# Reading a nanobody interface, one mutation at a time

Our target was a bacterial DUF503 domain-containing protein.

Here is the target sequence: MPIGVLTLELHLPEAHSLKEKRFVVRKIKDRLRSRFNVAVAELDHQDLWQRALLGVVSISSDRKALQNLLEAVERESEEVLGRDLVGTELDFF

And the starting nanobody, numbered sequentially rather than by an antibody scheme: QVQLVESGGGMVQPGGSLRLSCAASGFTSNIYGMSWVRRAPGKGPEWVSTIRLKYGTTSYADSVKGRFTISRDNAKNTLYLQMNSLKPEDTALYYCTALEWRRISGDYYDKEYWGQGTQVTVSS

Folding the sequences together gives this model.
């Protein structure tokens, strides 16, 4: 039973407070949950102003559909985050 | 090793256009994006535009939206910046940059490569 996890690494060099960081993180989390059938959580760096690690997960019996979904999430994340998205990783289990 | 060589700068009147080029070589599969960054006299670096290499997604600083267009020719491994409706405040040394990102042993390493820059001067 395939499980897919997309990891998003964010660097926010212009964030000058945790409040500014949380705004950016909330915006991308809300956007992804509203557009896609996925769960989204901040996995690390909760106490850092200028970094965030987000996890996006979904499950499906259809591996190709799952891959297509998470690749669409990745493209949407690039559009929303722009330069703040420094890296991604997509894994299946 | 990654090398970036910019060209296409010069002097132009306000309202004019220029196209910058950045010849890139030595890229690895871990290069996720390329950017233009500019530095005006006496000022720190200002991000201008980024293109992501996987899907071609582009982004721009508010100060250049609608006037500048970033693009890439994959066959020539060349990054471009088309600059239209140029203003005196666009005068700067323009750098091409590339971002390498890797995950090693559960930690993240990034490295930013820079070219030498090409000068753009907008004046009467």
């Amino acid at each position: 039973m395939p499980i897919g996890v997309l990891t998003l690494e964010l660097h926010l060099p212009e964030a000058h407070s945790l409040k500014e960081k949380r705004f950016v993180v909330r915006k991308i989390k809300d956007r992804l949950r509203s557009r896609f059938n996925v769960a989204v959580a901040e996995l690390d760096h909760q106490d850092l102003w200028q970094r965030a690690l987000l996890g996006v997960v979904s499950i499906s019996s259809d591996r190709k559909a799952l891959q297509n979904l998470l690749e669409a999430v990745e493209r949407e994340s690039e559009e929303v985050l722009g330069r703040d998205l420094v890296g991604t990783e997509l894994d299946f289990f | 090793q990654v090398q970036l060589v910019e060209s296409g700068g010069g002097m132009v009147q306000p309202g004019g256009s220029l196209r910058l080029s950045c010849a890139a070589s030595g890229f690895t599969s871990n290069i996720y994006g390329m950017s233009w960054v500019r530095r005006a006299p006496g000022k720190g670096p200002e991000w201008v535009s980024t293109i992501r290499l996987k899907y071609g997604t582009t982004s721009y600083a508010d100060s250049v939206k609608g006037r500048f267009t970033i693009s890439r020719d994959n066959a020539k491994n060349t990054l471009y910046l088309q600059m239209n409706s140029l203003k005196p405040e666009d005068t700067a040394l323009y750098y091409c940059t590339a971002l390498e990102w890797r995950r090693i042993s559960g930690d993240y390493y990034d490295k930013e490569y820079w070219g030498q820059g090409t000068q753009v001067t907008v004046s009467s």

Every structure and outcome I describe was a computer's prediction, and none was measured at the bench.

## 1. D110S

Let's begin in the binder's CDR3, where D110 only grazed the target's H11. With serine there, the variant ranked about level with the starting design, which remained our baseline, the best design so far. S110 had no lasting contact, and some packing shifted elsewhere. The aspartate had probably contributed little.

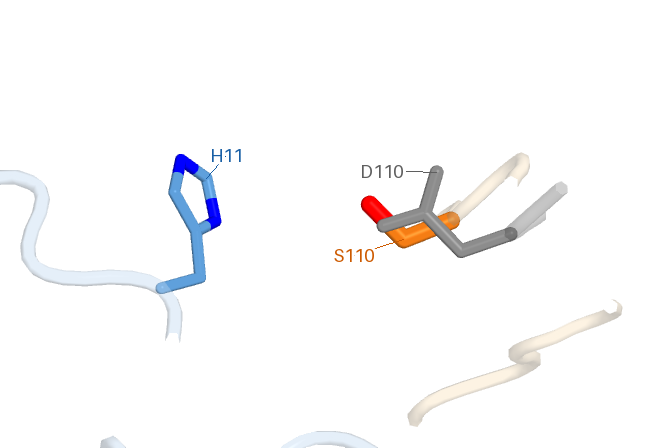
D110S beside target H11, with the old side chain in gray, the new one in orange and the target in blue. Dashes in these pictures mark polar contacts in a single prediction; the text counts only contacts that most of the models share.

## 2. T57H

Now over to CDR2. The binder's T57 hydrogen-bonded to E78 on a target helix and rested against both E78 and E79. Histidine in its place was predicted to weaken binding. No reliable binding arrangement emerged, so I can only suggest that the ring was too bulky for the spot threonine had occupied.

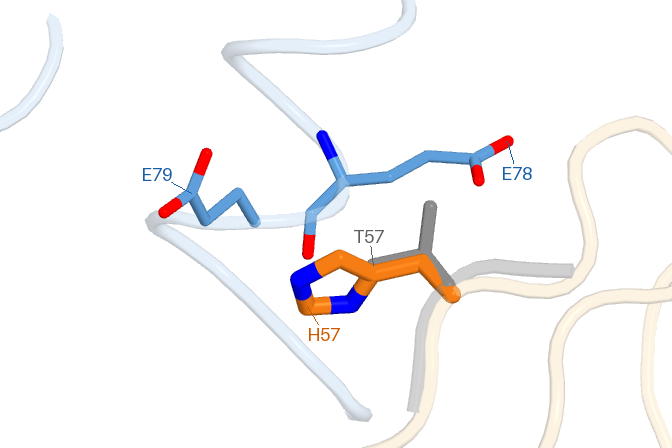
T57H with target residues E78 and E79.

## 3. T57R

What about arginine at the same position? This mutation traded threonine's hydrogen bond to target E78 for a positive charge near E78 and E79. The variant ranked lower, and its placement on the target was uncertain. Opposite charges attract, but a long side chain may not have been able to use glutamates so close at hand.

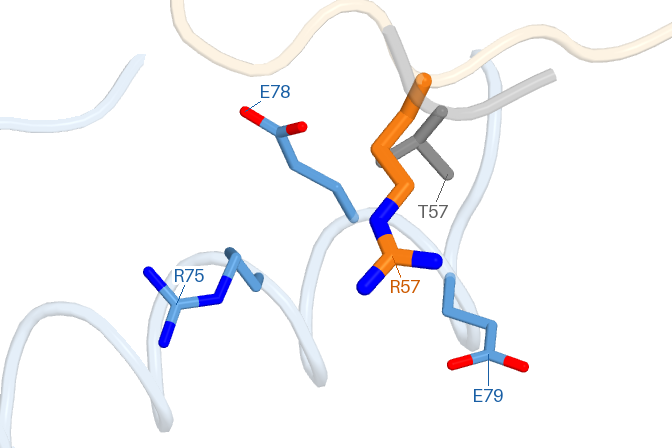
T57R with target residues R75, E78 and E79.

## 4. W101L

In CDR3, the binder's W101 lay across the target's strand residues E9, V86, G87 and T88. Leucine, also hydrophobic but smaller, ranked lower. The modelled complex was too uncertain to read contacts from. My inference is that a branched side chain could not cover those strands as the broad, flat indole ring had.

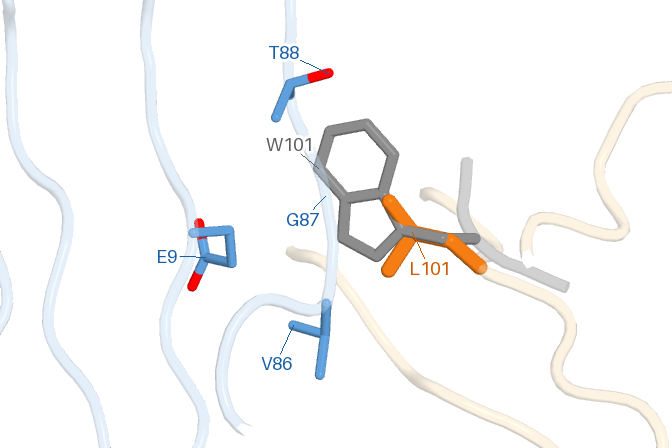
W101L with target residues E9, V86, G87 and T88.

## 5. K54R

The binder's K54, in CDR2, leaned on target E74 and formed a salt bridge with it. Swapping it for arginine was predicted to weaken binding, and left no dependable picture of the interface. Both residues are positive, so charge alone seemed insufficient; perhaps lysine's compact tip fitted better than arginine's wide one.

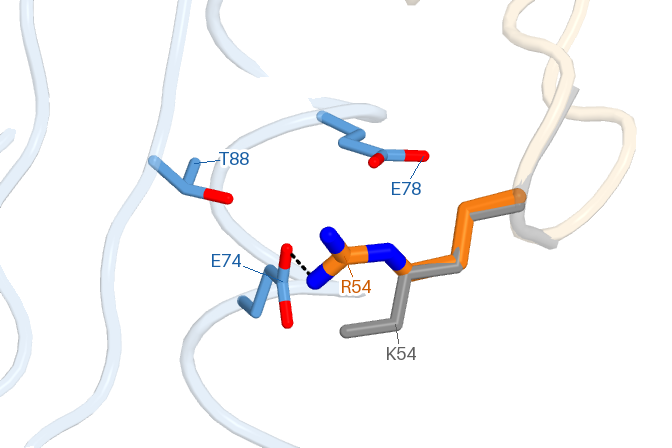
K54R with target residues E74, E78 and T88.

## 6. Y55R

Next door, the binder's Y55 hydrogen-bonded to target E74 and lay against E74 and R75. Arginine here left the ranking essentially unchanged, and the baseline kept its tyrosine.

R55 touched the same residues and made salt bridges with target E74 and E78, but it also sat close to the target's positive R75. Attraction and repulsion may have cancelled, although contacts also came and went elsewhere.

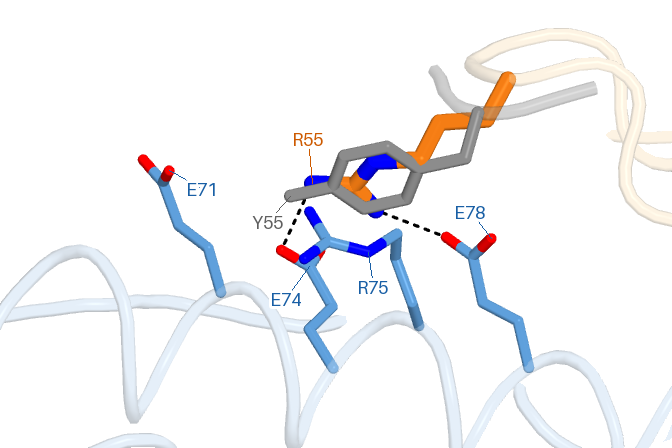
Y55R with target residues E71, E74, R75 and E78.

## 7. R103N

Back in CDR3, the binder's R103 formed a salt bridge with E89 on a target strand. The variant carrying the shorter, neutral asparagine ranked lower. It could not be placed with confidence, but a plausible cause was the loss of positive charge beside an acidic part of the target.

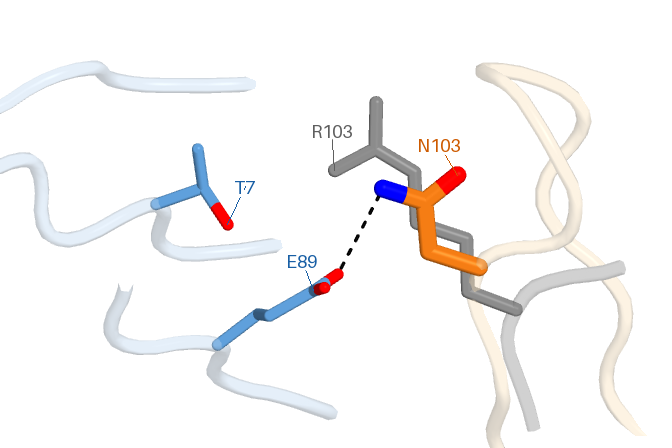
R103N with target residues T7 and E89.

## 8. G33R

Let's turn to CDR1, where the binder's G33 had no side chain and no consistent contact with the target. Arginine there was predicted to strengthen binding, and G33R entered the baseline.

R33 hydrogen-bonded to the backbone of R83 in a target loop. Notice that one arginine can bond to another's backbone despite their like charges. Meanwhile, binder R52 gained a bond to the backbone of target V86, and binder D107 and Y108 engaged target R51, though some packing on target V86 and L53 was lost. The added backbone bonds may explain the gain.

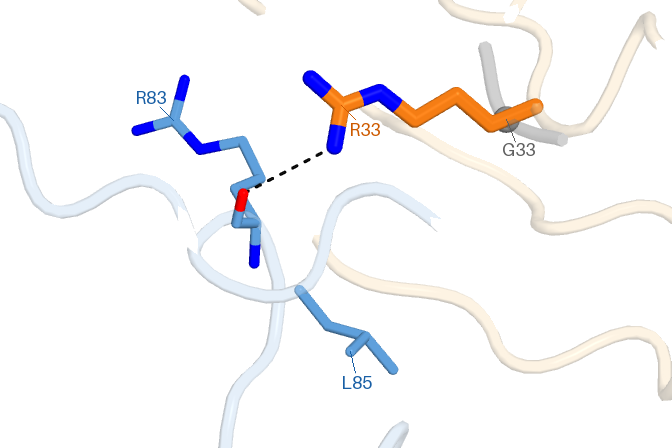
G33R with target residues R83 and L85.

## 9. I104R

The binder's I104, in CDR3, had no stable partner on the target. With arginine replacing it, the variant ranked higher, making G33R/I104R the baseline. R104 found no stable partner either, so the contacts did not explain this result. Extra positive charge near an acidic surface is one possibility, but only a guess.

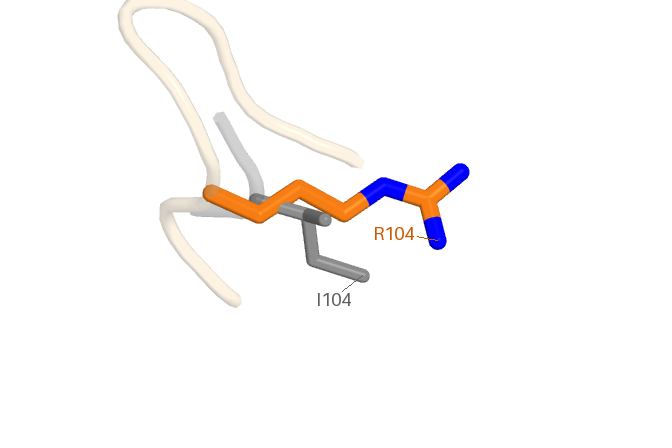
I104R, with no target residue near enough to be drawn.

## 10. R52N

The binder's R52, in CDR2, lay against target E78 and L85, formed a salt bridge with E78, and hydrogen-bonded to the backbone of L85 and V86. The mutation to asparagine ranked far lower, with no trustworthy bound structure. A short, polar side chain probably could not fill the space between the target's helix and loop.

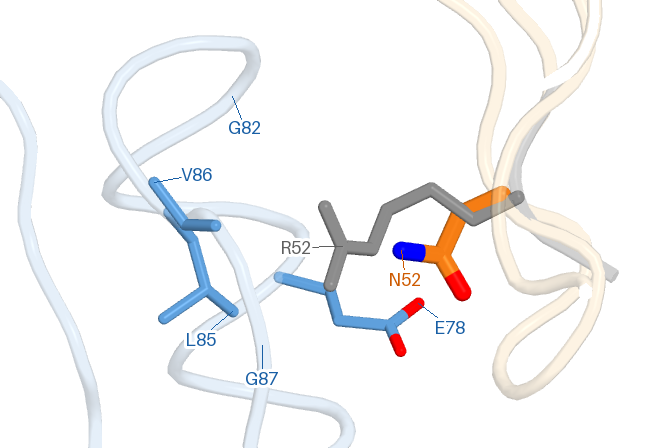
R52N laid onto the earlier design's pose, with target residues E78, G82, L85, V86 and G87.

## 11. R52F

Now consider phenylalanine at that position, a side chain unable to make arginine's salt bridge to target E78 or its backbone bonds. Predicted binding stayed about the same, and R52 remained in the baseline.

F52 nestled against target E78, G82 and L85. Binder Y32 and L99 gained packing, while CDR3 lost salt bridges to target E9 and R51. Set beside asparagine, this suggested that filling the space mattered, and that packing could stand in for polar bonds.

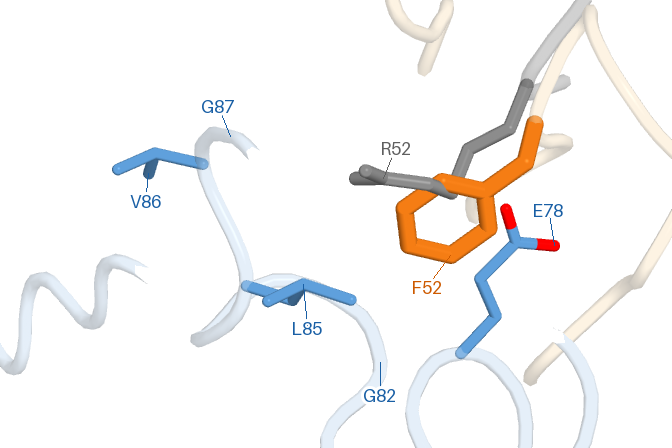
R52F with target residues E78, G82, L85, V86 and G87.

## 12. K54N

We return to the binder's K54 and its salt bridge with target E74, this time substituting asparagine. This mutation was predicted to weaken binding greatly, and the interface could not be modelled reliably. Since arginine had also ranked lower, the position seemed to need lysine's shape and reach as well as its charge.

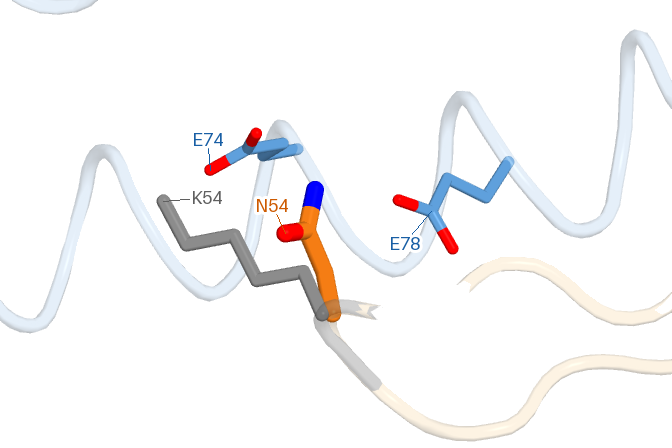
K54N laid onto the earlier design's pose, with target residues E74 and E78.

## 13. Y32Q

In CDR1, the binder's Y32 rested on target V86. Exchanging its aromatic ring for glutamine gave a variant that ranked higher, and the baseline became Y32Q/G33R/I104R.

Q32 lay against target G87 and hydrogen-bonded to the backbone of T88. CDR3 contacts shifted too: binder L99, W101 and Y108 picked up target V86, E9 and T7, respectively, while salt bridges to target E9 and R51 disappeared. A flexible amide is well suited to exposed strand backbone, which may be why it helped.

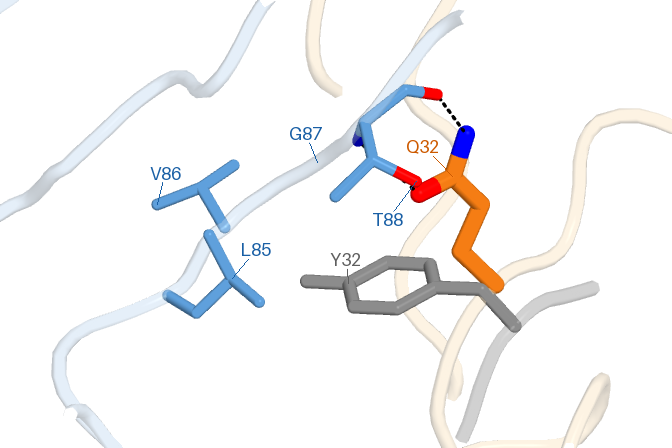
Y32Q with target residues L85, V86, G87 and T88.

## 14. W101T

By this point the binder's W101 covered target E9 and the whole stretch from V86 to E89. Putting threonine there was predicted to weaken binding. T101 reached only V86 and G87 of that patch. As with leucine, the likely problem was too small a side chain for a broad surface.

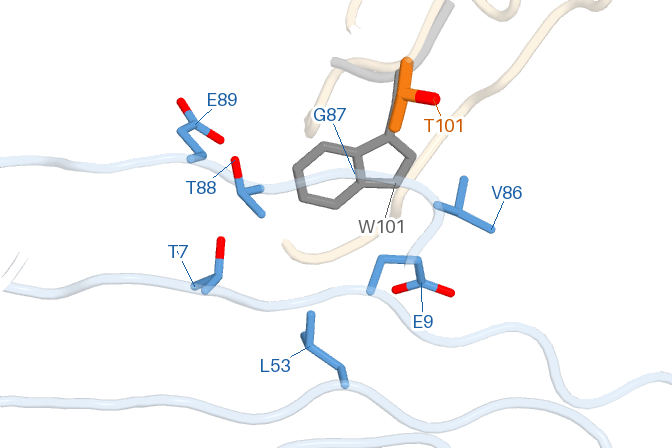
W101T with target residues T7, E9, L53 and V86 through E89.

## 15. R33Y

In the current baseline, the binder's R33 hydrogen-bonded to the backbone of both R83 and L85 on the target. The tyrosine variant ranked lower.

Y33 kept the bond to R83 and packed against it, but made none to L85, and binder R52 lost its bond to the backbone of target V86. Arginine's forked tip probably supported this network better than a lone hydroxyl could.

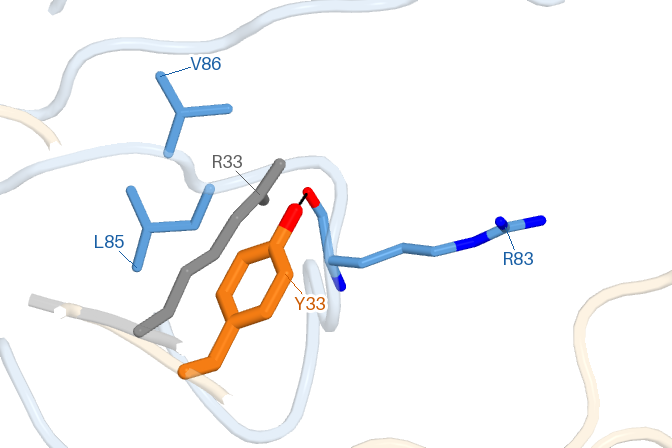
R33Y with target residues R83, L85 and V86.

## 16. T57L

The binder's T57 still hydrogen-bonded to target E78 and touched E78 and E79. When it became leucine, predicted binding weakened. L57 touched both glutamates but had no hydroxyl to offer, and binder R52 lost its bond to the backbone of target V86. A larger, greasy group was presumably a poor match for this acidic spot.

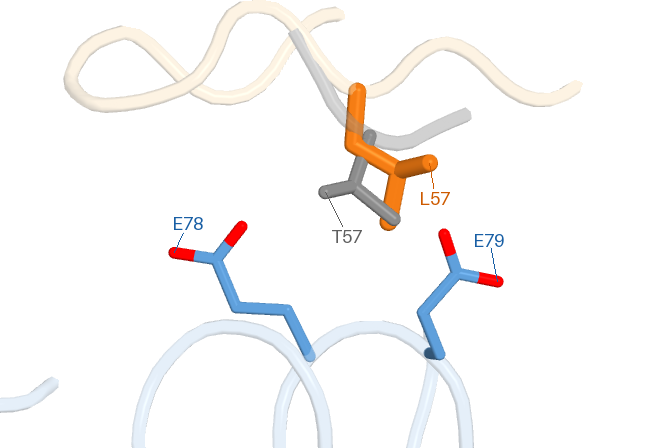
T57L with target residues E78 and E79.

## 17. T57R

Arginine then came up again at binder position 57, now on the Y32Q/G33R/I104R baseline, replacing the threonine bonded to target E78. It ranked lower here too.

This time we could read the contacts. R57 lay against target E78 and E79 without forming a salt bridge to either. Binder R52 lost its bond to target V86, and binder Y55 lost touch with E78. Every replacement tried here pointed toward a need for a small hydrogen-bonding residue.

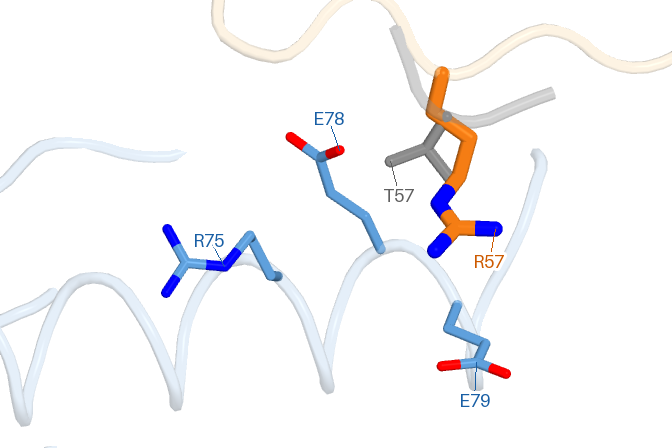
T57R alongside target residues R75, E78 and E79.

## 18. R103K

In CDR3, the binder's R103 now rested on target E89 and formed salt bridges with E89 and D91. With lysine, the variant ranked on a par with the baseline, so arginine stayed.

K103 only brushed E89, so the contacts alone did not account for the tie. Given that neutral asparagine had ranked lower, positive charge in the neighbourhood may have counted for more than any particular salt bridge.

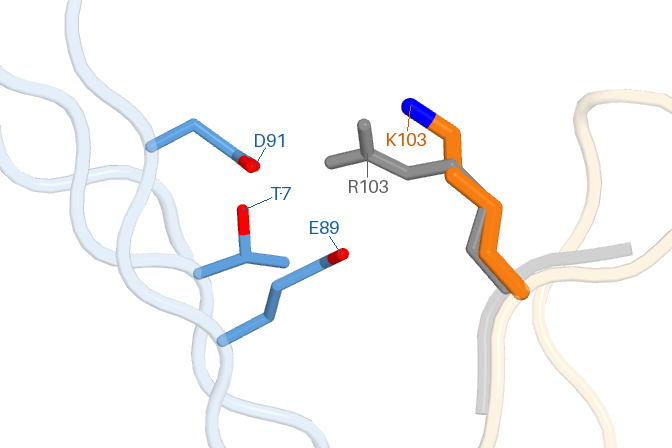
R103K with target residues T7, E89 and D91.

## What this target wants from a binder

The best design overall was Y32Q/G33R/I104R, which ranked far higher than the start and had a confidently predicted interface.

Here is its sequence: QVQLVESGGGMVQPGGSLRLSCAASGFTSNIQRMSWVRRAPGKGPEWVSTIRLKYGTTSYADSVKGRFTISRDNAKNTLYLQMNSLKPEDTALYYCTALEWRRRSGDYYDKEYWGQGTQVTVSS

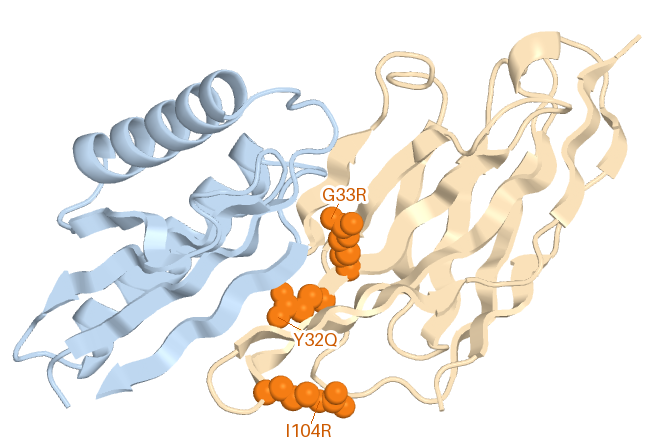
The final complex, with the target in pale blue, the binder in pale orange and the side chains of Y32Q/G33R/I104R as orange spheres.

So what should you take home? Along the target's acidic helix, the predictions favored lysine at binder position 54, paired with E74, and a small threonine at 57, bonded to E78. Position 55 accepted tyrosine or arginine. Position 52 called for a large side chain spanning target E78 and L85, either arginine or phenylalanine.

Along the target's loop and strand, they favored side chains that hydrogen-bond to backbone: binder R33 to R83 and L85, and binder Q32 to T88. The broad ring of binder W101 covered the strands, while binder W47, L99 and Y108 added packing that was never tested by mutation. In CDR3, a positive residue was preferred at 103, and arginine ranked above isoleucine at 104 for reasons the contacts left open.

As for what to avoid, the predictions argued against shrinking W101, enlarging T57, replacing K54 even with arginine, trading R33 for tyrosine, or putting asparagine at 52 or 103. And although this face of the target was rich in glutamates, they did not favor simply placing an arginine beside each one: the side chain also had to fit.